The target is an RNA polymerase sigma-70 region 4 domain-containing protein from a Patescibacteria bacterium.

Target sequence: MNETLKNEPIDPNEKGKERVDAWLRSQGLSTRESEIIKLRLGVDESSIFTLEEVGMMFKVNREHIRQIEAKALRKLGGDVNQVRETLQGILRGSEQKE

Starting minibinder: SEEEEEEIEALLELAEEGGEEYLAKRDYLIENGYGDYAESIARLAARFTLREIRENPGLSEEEIIEIFQRYYAHLFSIFLKVQIRQ

Structure prediction before any mutation:
């Protein structure tokens, strides 16, 4: 057993998740905005969360979540479907570095 | 609905009996003053687990606990990123 956990095996899915997070950060999203948009769009292995479900998680009403999502989508410059496709491509590793 | 709430409660009881990884994370949140969030997260993880049970008939109790623990760990990680680090 390794006395330090420095070099734990990296799940291939973890690399995709790191790419998505880095890209969202590069687009100016806060951590809060990034996690909410990923939950709402169902980008990772999670089911698509409703506004109410995200609100339950953070104990914030659904209208507040809707506003955060709208702001995030404006920063990302696309409609929901375009953004979902972009993120899914980045997750899989098929998105180009542009 | 009342039926969904009963199913959630039953699933949470199962997780408390066999979900050691869940209990450790839940206790961490409670100890750090986030008990209300720990409960909300657990109920949400249970909802998603119920969806998987409905789509995959024949799951064993051990498989159900493992699915629940994966959802809970995922939500726990997100909560830490947003609420504690933020």
């Amino acid at each position: 057993m390794n006395e330090t956990l420095k070099n734990e095996p990296i799940d291939p899915n973890e690399k995709g998740k790191e790419r998505v997070d880095a890209w969202l950060r590069s687009q100016g999203l806060s951590t809060r905005e990034s996690e909410i948009i990923k939950l709402r769009l169902g980008v990772d292995e999670s089911s698509i969360f409703t506004l109410e479900e995200v609100g339950m998680m953070f104990k914030v009403n659904r209208e507040h979540i809707r506003q955060i999502e709208a702001k995030a989508l404006r920063k990302l410059g696309g409609d929901v479907n375009q953004v979902r496709e972009t993120l899914q491509g980045i997750l899989r590793g098929s998105e180009q570095k542009e | 609905s009342e039926e969904e709430e009963e199913e959630i409660e039953a699933l949470l009881e199962l997780a408390e009996e066999g979900g050691e990884e869940y209990l450790a994370k839940r206790d961490y949140l409670i100890e750090n003053g986030y008990g209300d969030y720990a409960e909300s997260i657990a109920r949400l993880a249970a909802r998603f687990t119920l969806r998987e049970i409905r789509e995959n008939p024949g799951l064993s109790e051990e498989e159900i606990i493992e699915i629940f623990q994966r959802y809970y760990a995922h939500l726990f990680s997100i909560f830490l990123k947003v609420q504690i680090r933020q």

Every structure and binding outcome here is a computed prediction, and none has been measured.

## Round 1: I78L and K81H

Do I78L and K81H reduce the binder's affinity? Yes, predicted affinity falls sharply, so the starting sequence remains the working design.

On binder helix 4, I78 rests against target E35, L39 and M57, while K81 forms salt bridges with target D21 and E35. Histidine is shorter than lysine and mostly neutral, so it probably gives up those bridges, though leucine's different branching could also matter. The variant has no reliable pose to inspect.

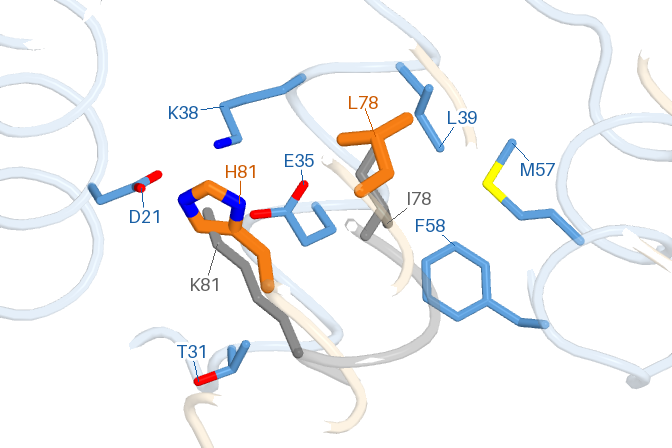
I78L and K81H near target D21, E35, L39 and M57, with old side chains gray, new ones orange and target residues blue. Only one of the repeated predictions is pictured each time, with dashes for its possible hydrogen bonds; a bond that most other predictions lack is treated as absent in the text.

## Round 2: L44F and K81F

Is the L44F, K81F variant a stronger or weaker binder than the working design? A much weaker one, the prediction says, with no convincing placement on the target.

L44, on binder helix 3, originally meets target F49 and E53. Phenylalanine may crowd that spot, and at binder position 81 it cannot pair with the target's acids. Either mutation could be responsible.

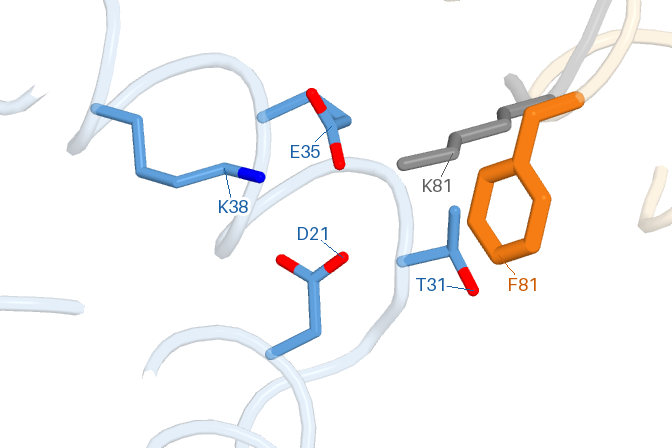
K81F laid onto the earlier pose, beside target D21, E35 and K38.

## Round 3: L44F and R47H

If built, would a variant with L44F and R47H beat the working design? Probably not; it is predicted to fall far short.

Binder K81 is intact this time, yet the pose is again uncertain. R47, on binder helix 3, starts with a salt bridge to target E53. Histidine is unlikely to keep it, but the bulkier ring at 44 is an equally plausible culprit.

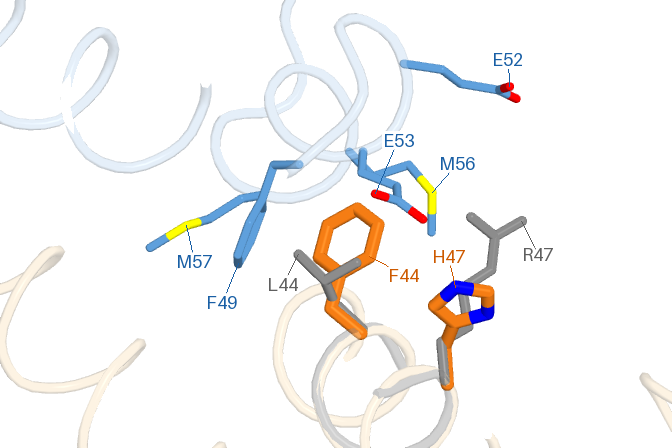
L44F and R47H laid onto the earlier pose, near target F49, E53 and M56.

## Round 4: I41V and R47E

Does pairing I41V with R47E improve binding, or is it a liability? It's a serious predicted liability.

Binder I41, on helix 3, only grazes target M57. R47E puts a negative charge where arginine paired with target E53, so repulsion is a reasonable suspect, although there is no dependable structure to confirm it.

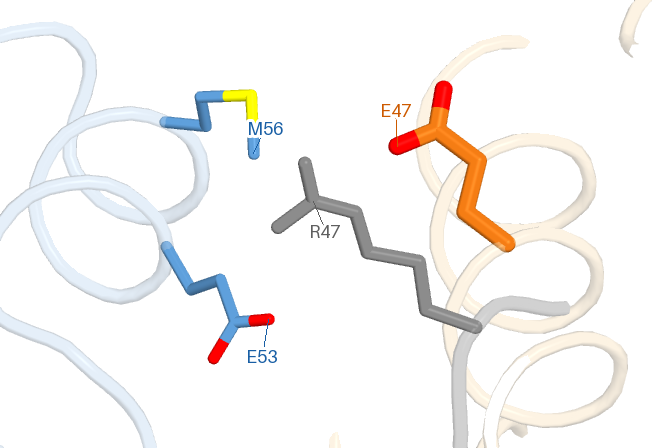
R47E beside target E53 and M56.

## Round 5: K81I and Q83F

How does the K81I, Q83F variant fare against the working design? Far worse in the prediction, which cannot settle on a pose.

Isoleucine removes the charge that binder K81 offers target D21 and E35. Phenylalanine adds bulk on helix 4 where binder Q83 merely brushes target R32 and F58. Another uncharged replacement for K81 suggests the lysine matters, though each has come with a second mutation.

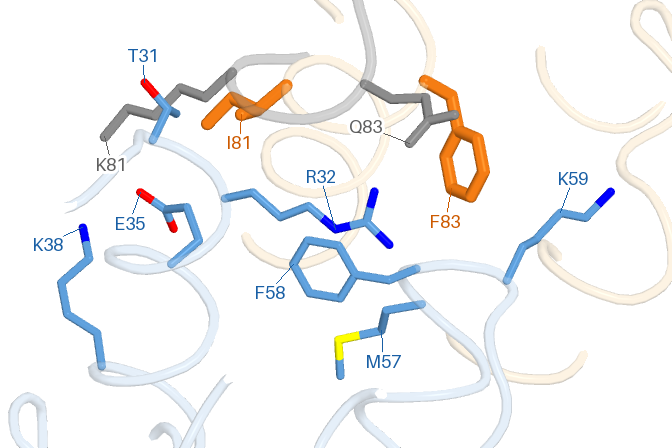
K81I and Q83F near target R32, E35 and F58.

## Round 6: L44Q and R51M

Do L44Q and R51M reduce affinity? Yes, computed affinity drops steeply, and no clear binding mode emerges.

Glutamine makes binder position 44 polar where leucine lay against target F49 and E53. Further along helix 3, methionine cannot reproduce binder R51's salt bridge to target E53. The effects cannot be separated here.

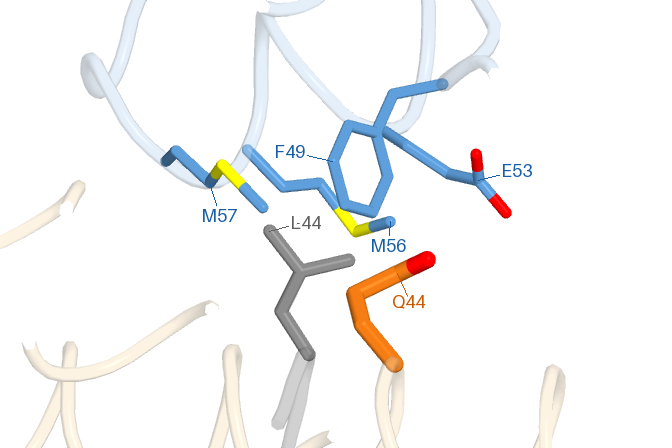
L44Q among target F49, E53, M56 and M57.

## Round 7: Y37H and F48R

Do Y37H and F48R make a stronger binder or a weaker one? A stronger one, by prediction, and both join the working design.

On binder helix 3, H37 keeps tyrosine's contacts with target F58 and K59. Binder F48 lay against target S47 and F49; arginine retains the F49 contact, hydrogen-bonds to target S47 and the I48 backbone, and forms a salt bridge with target E53. Binder S40 also gains a hydrogen bond to target K59. Arginine's long stem and charged tip seem suited to this mixed surface, though H37 may contribute.

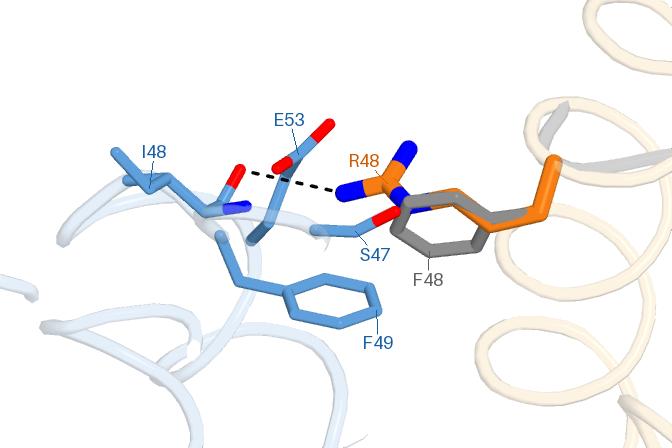
F48R with target S47, I48, F49 and E53, the old binder laid onto the new pose.

## Round 8: V82M

Would a V82M variant outdo the working design? Probably not; its modelled binding is far poorer.

V82, on binder helix 4, nestles among target R32, E35 and F58. With methionine there, the binder can no longer be placed reliably, suggesting too little room for a longer side chain.

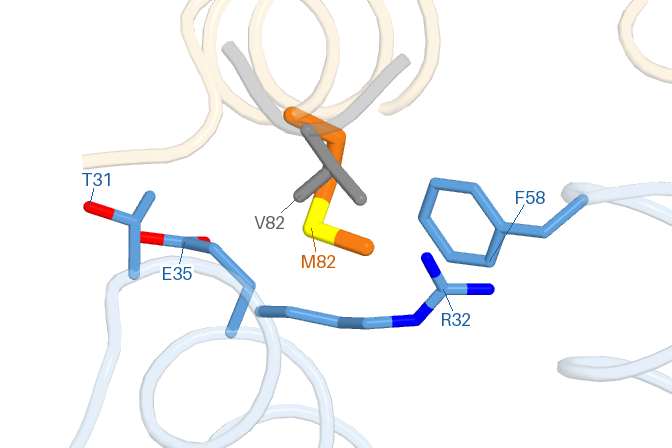
V82M among target T31, R32, E35 and F58.

## Round 9: Q83N

Is Q83N a help or a liability? Neither; it is predicted to be about neutral, so Q83 stays.

The shorter amide still skims target F58 but no longer reaches target R32. Binder S40's hydrogen bond to target K59 also disappears, apparently at little cost.

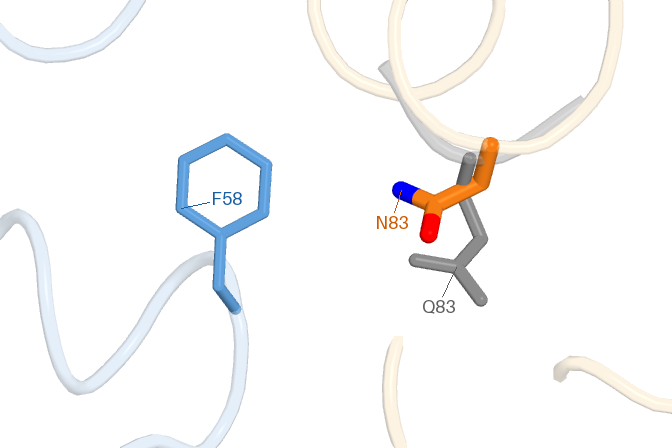
Q83N beside target F58, the old binder laid onto the new pose.

## Round 10: R51V

How does R51V compare with the working design? It fares better in the prediction and is carried forward.

By now, binder R51 has left target E53 and only brushes target S46. Valine makes no lasting target contact, but binder H74 gains a hydrogen bond to target S46, so the benefit may be indirect.

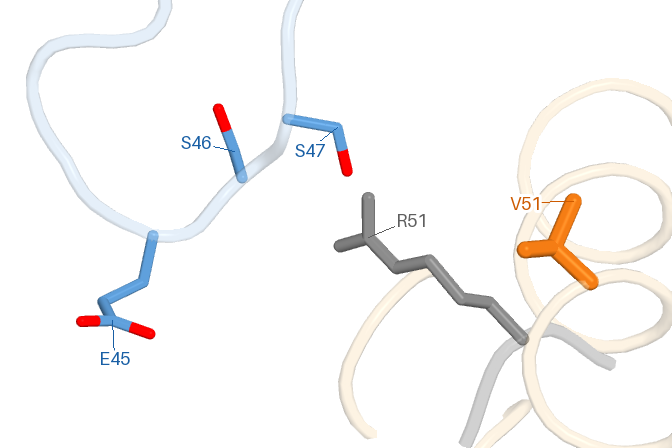
R51V near target E45, S46 and S47.

## Round 11: L75M

Does L75M reduce affinity? No, predicted affinity seems steady, and the working design keeps leucine.

On binder helix 4, either hydrophobic side chain covers target F49 and M57. Elsewhere, binder H37 and S40 gain hydrogen bonds to the target backbone, while S40 loses its bond to target K59 and binder R47 its bridge to target E53. These shifts may cancel out.

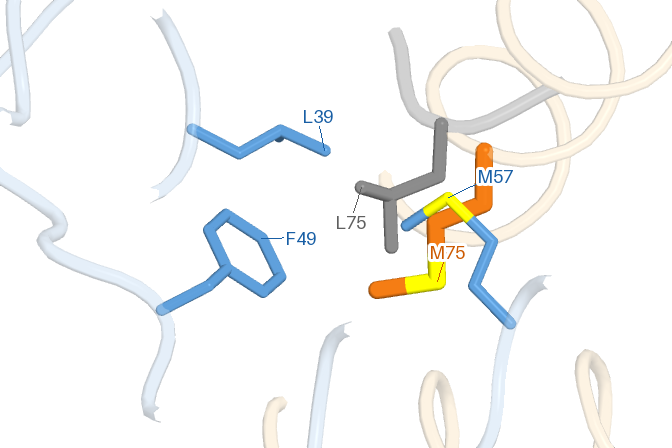
L75M among target L39, F49 and M57.

## Round 12: L44V and I78V

Is the binder stronger or weaker with L44V and I78V? Stronger, as modelled, and both mutations are kept.

Binder position 44 moves from touching target E53 and M57 to touching F49, E53 and M56, while binder V78 retains target E35, L39 and M57. Binder D36 and I41 now meet target K59 and M57 respectively, and binder Y71 hydrogen-bonds to target S47.

Smaller side chains may let the helices seat better. The gain comes despite lost polar contacts, including binder R47's bridge to target E53 and binder R48's bond to the target I48 backbone.

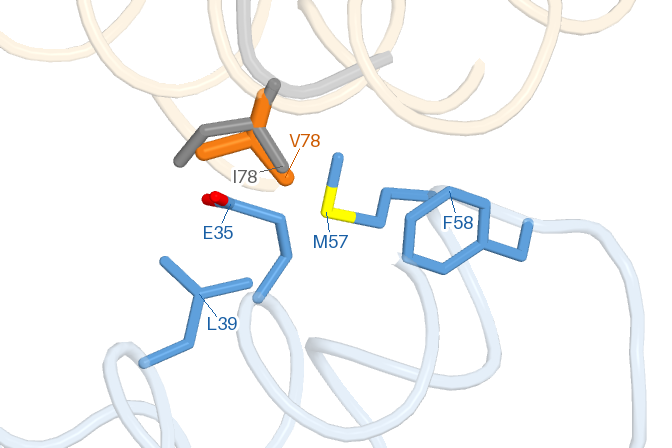
I78V among target E35, L39, M57 and F58.

## Round 13: H37R and H74R

Would H37R with H74R beat the working design? Probably not; it is expected to trail badly.

On binder helix 4, R74 keeps histidine's contact with target E45 and adds salt bridges to target D44 and E45. Binder R37, however, loses target F58 and touches only the positively charged K59. That may outweigh the new bridges, but the contacts don't clearly explain so large a drop.

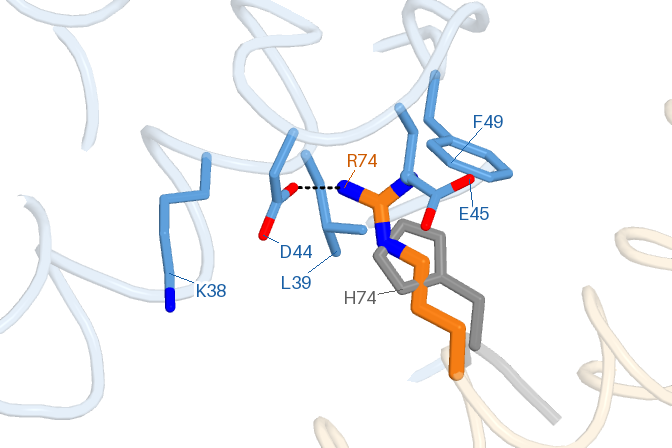
H74R near target K38, D44 and E45.

## Round 14: S40G and L75M

Do S40G and L75M together help binding or hurt it? They hurt it, according to the prediction.

Binder M75 keeps leucine's contacts with target F49 and M57, and was about neutral earlier, which points toward S40G. Binder S40 only grazes target M56, M57 and K59, and glycine only M56, so the cost may come from glycine's flexibility loosening helix 3.

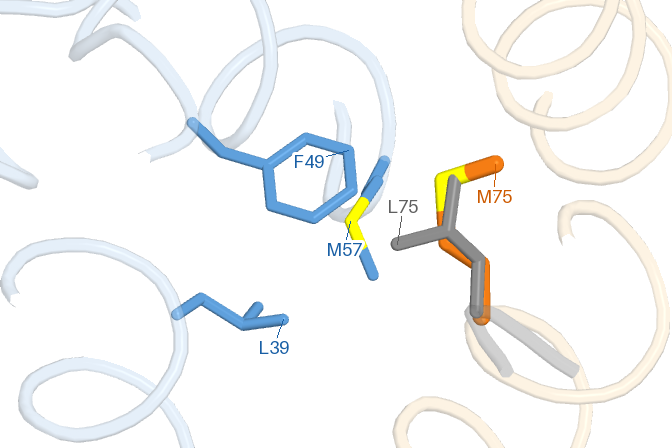
L75M beside target L39, F49 and M57.

## Round 15: R48E and Q83N

How does the R48E, Q83N variant fare? Its predicted binding is far worse than the working design's.

Binder E48 still touches target F49 and hydrogen-bonds to target S47, but the salt bridge with target E53 becomes a close meeting of negative charges. Target F58 also loses binder F79 and most of its contact with position 83. Since Q83N alone was about neutral earlier, charge reversal is the likelier cause.

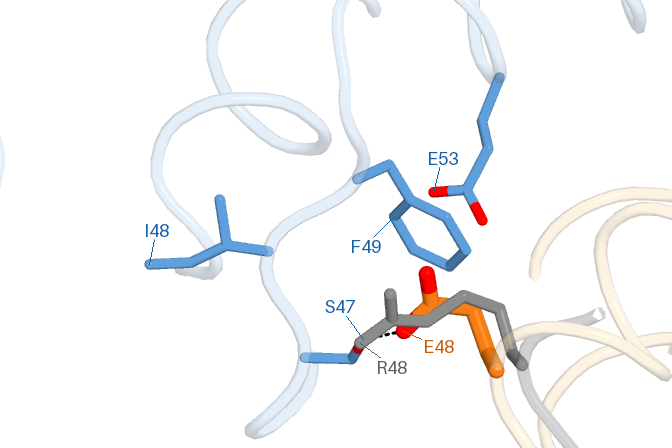
R48E with target S47, I48, F49 and E53.

## Round 16: V51R

Does V51R reduce affinity? No, computed affinity holds about level, and valine stays.

Where valine had no steady partner, the restored arginine just reaches target E53. Binder R48 regains its bond to the target I48 backbone, while binder Y71 loses its bond to target S47. Valine's earlier advantage seems to depend on the surrounding sequence.

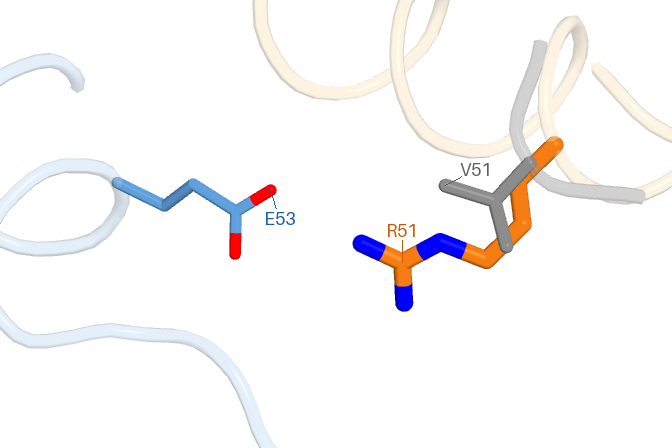
V51R near target E53.

## Round 17: V44H and R47K

Do V44H and R47K give a stronger binder or a weaker one? A far weaker one in the prediction, without a trustworthy pose.

Binder R47 now only skims target E53 and M56, and lysine preserves its charge. Suspicion therefore falls on histidine, a larger, polar ring where binder V44 fits against target F49, E53 and M56.

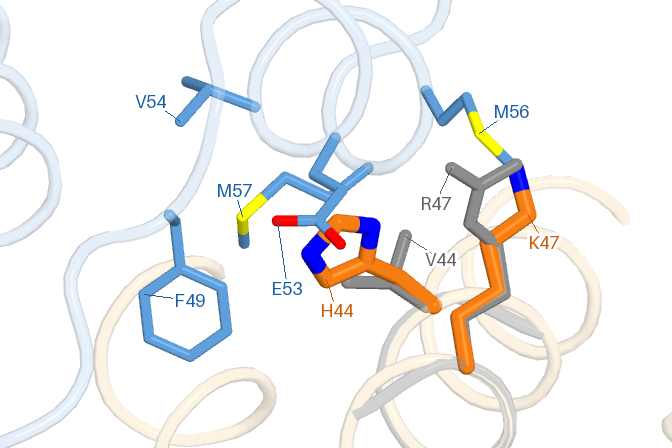
V44H and R47K laid onto the earlier pose, near target F49, E53 and M56.

## What the predictions favor

The best design comes from round 12. It carries Y37H, L44V, F48R, R51V and I78V, and is predicted to bind far better than the start, with a confidently modelled interface.

Final sequence: SEEEEEEIEALLELAEEGGEEYLAKRDYLIENGYGDHAESIARVAARRTLVEIRENPGLSEEEIIEIFQRYYAHLFSVFLKVQIRQ

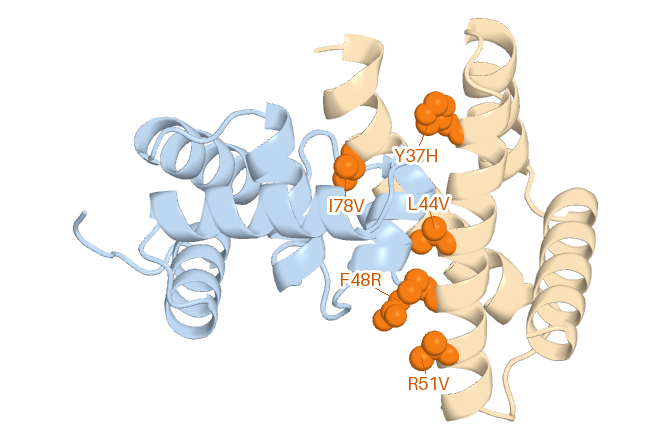
The final complex, with the target pale blue, the binder pale orange and side chains that differ from the start as orange spheres.

The predictions favor compact hydrophobic side chains at the heart of this interface: valine at binder positions 44, 78 and 82, and leucine or methionine at 75. Together these cover target L39, F49, M56, M57 and F58, supported by binder H37, I41, Y71 and F79. Around them, positive charge is favored in particular places, with binder R48 facing target E53 and binder K81 facing target D21 and E35.

On the binder, the predictions argue against methionine at 82 and, less directly because the mutations came in pairs, against bulky or polar residues at 44, acids at 47 or 48, glycine at 40 and an uncharged residue at 81. Extra salt bridges are no guarantee, as the arginines tried at 37 and 74 show. This target appears to want snug hydrophobic packing, bordered by arginine at binder position 48 and lysine at 81.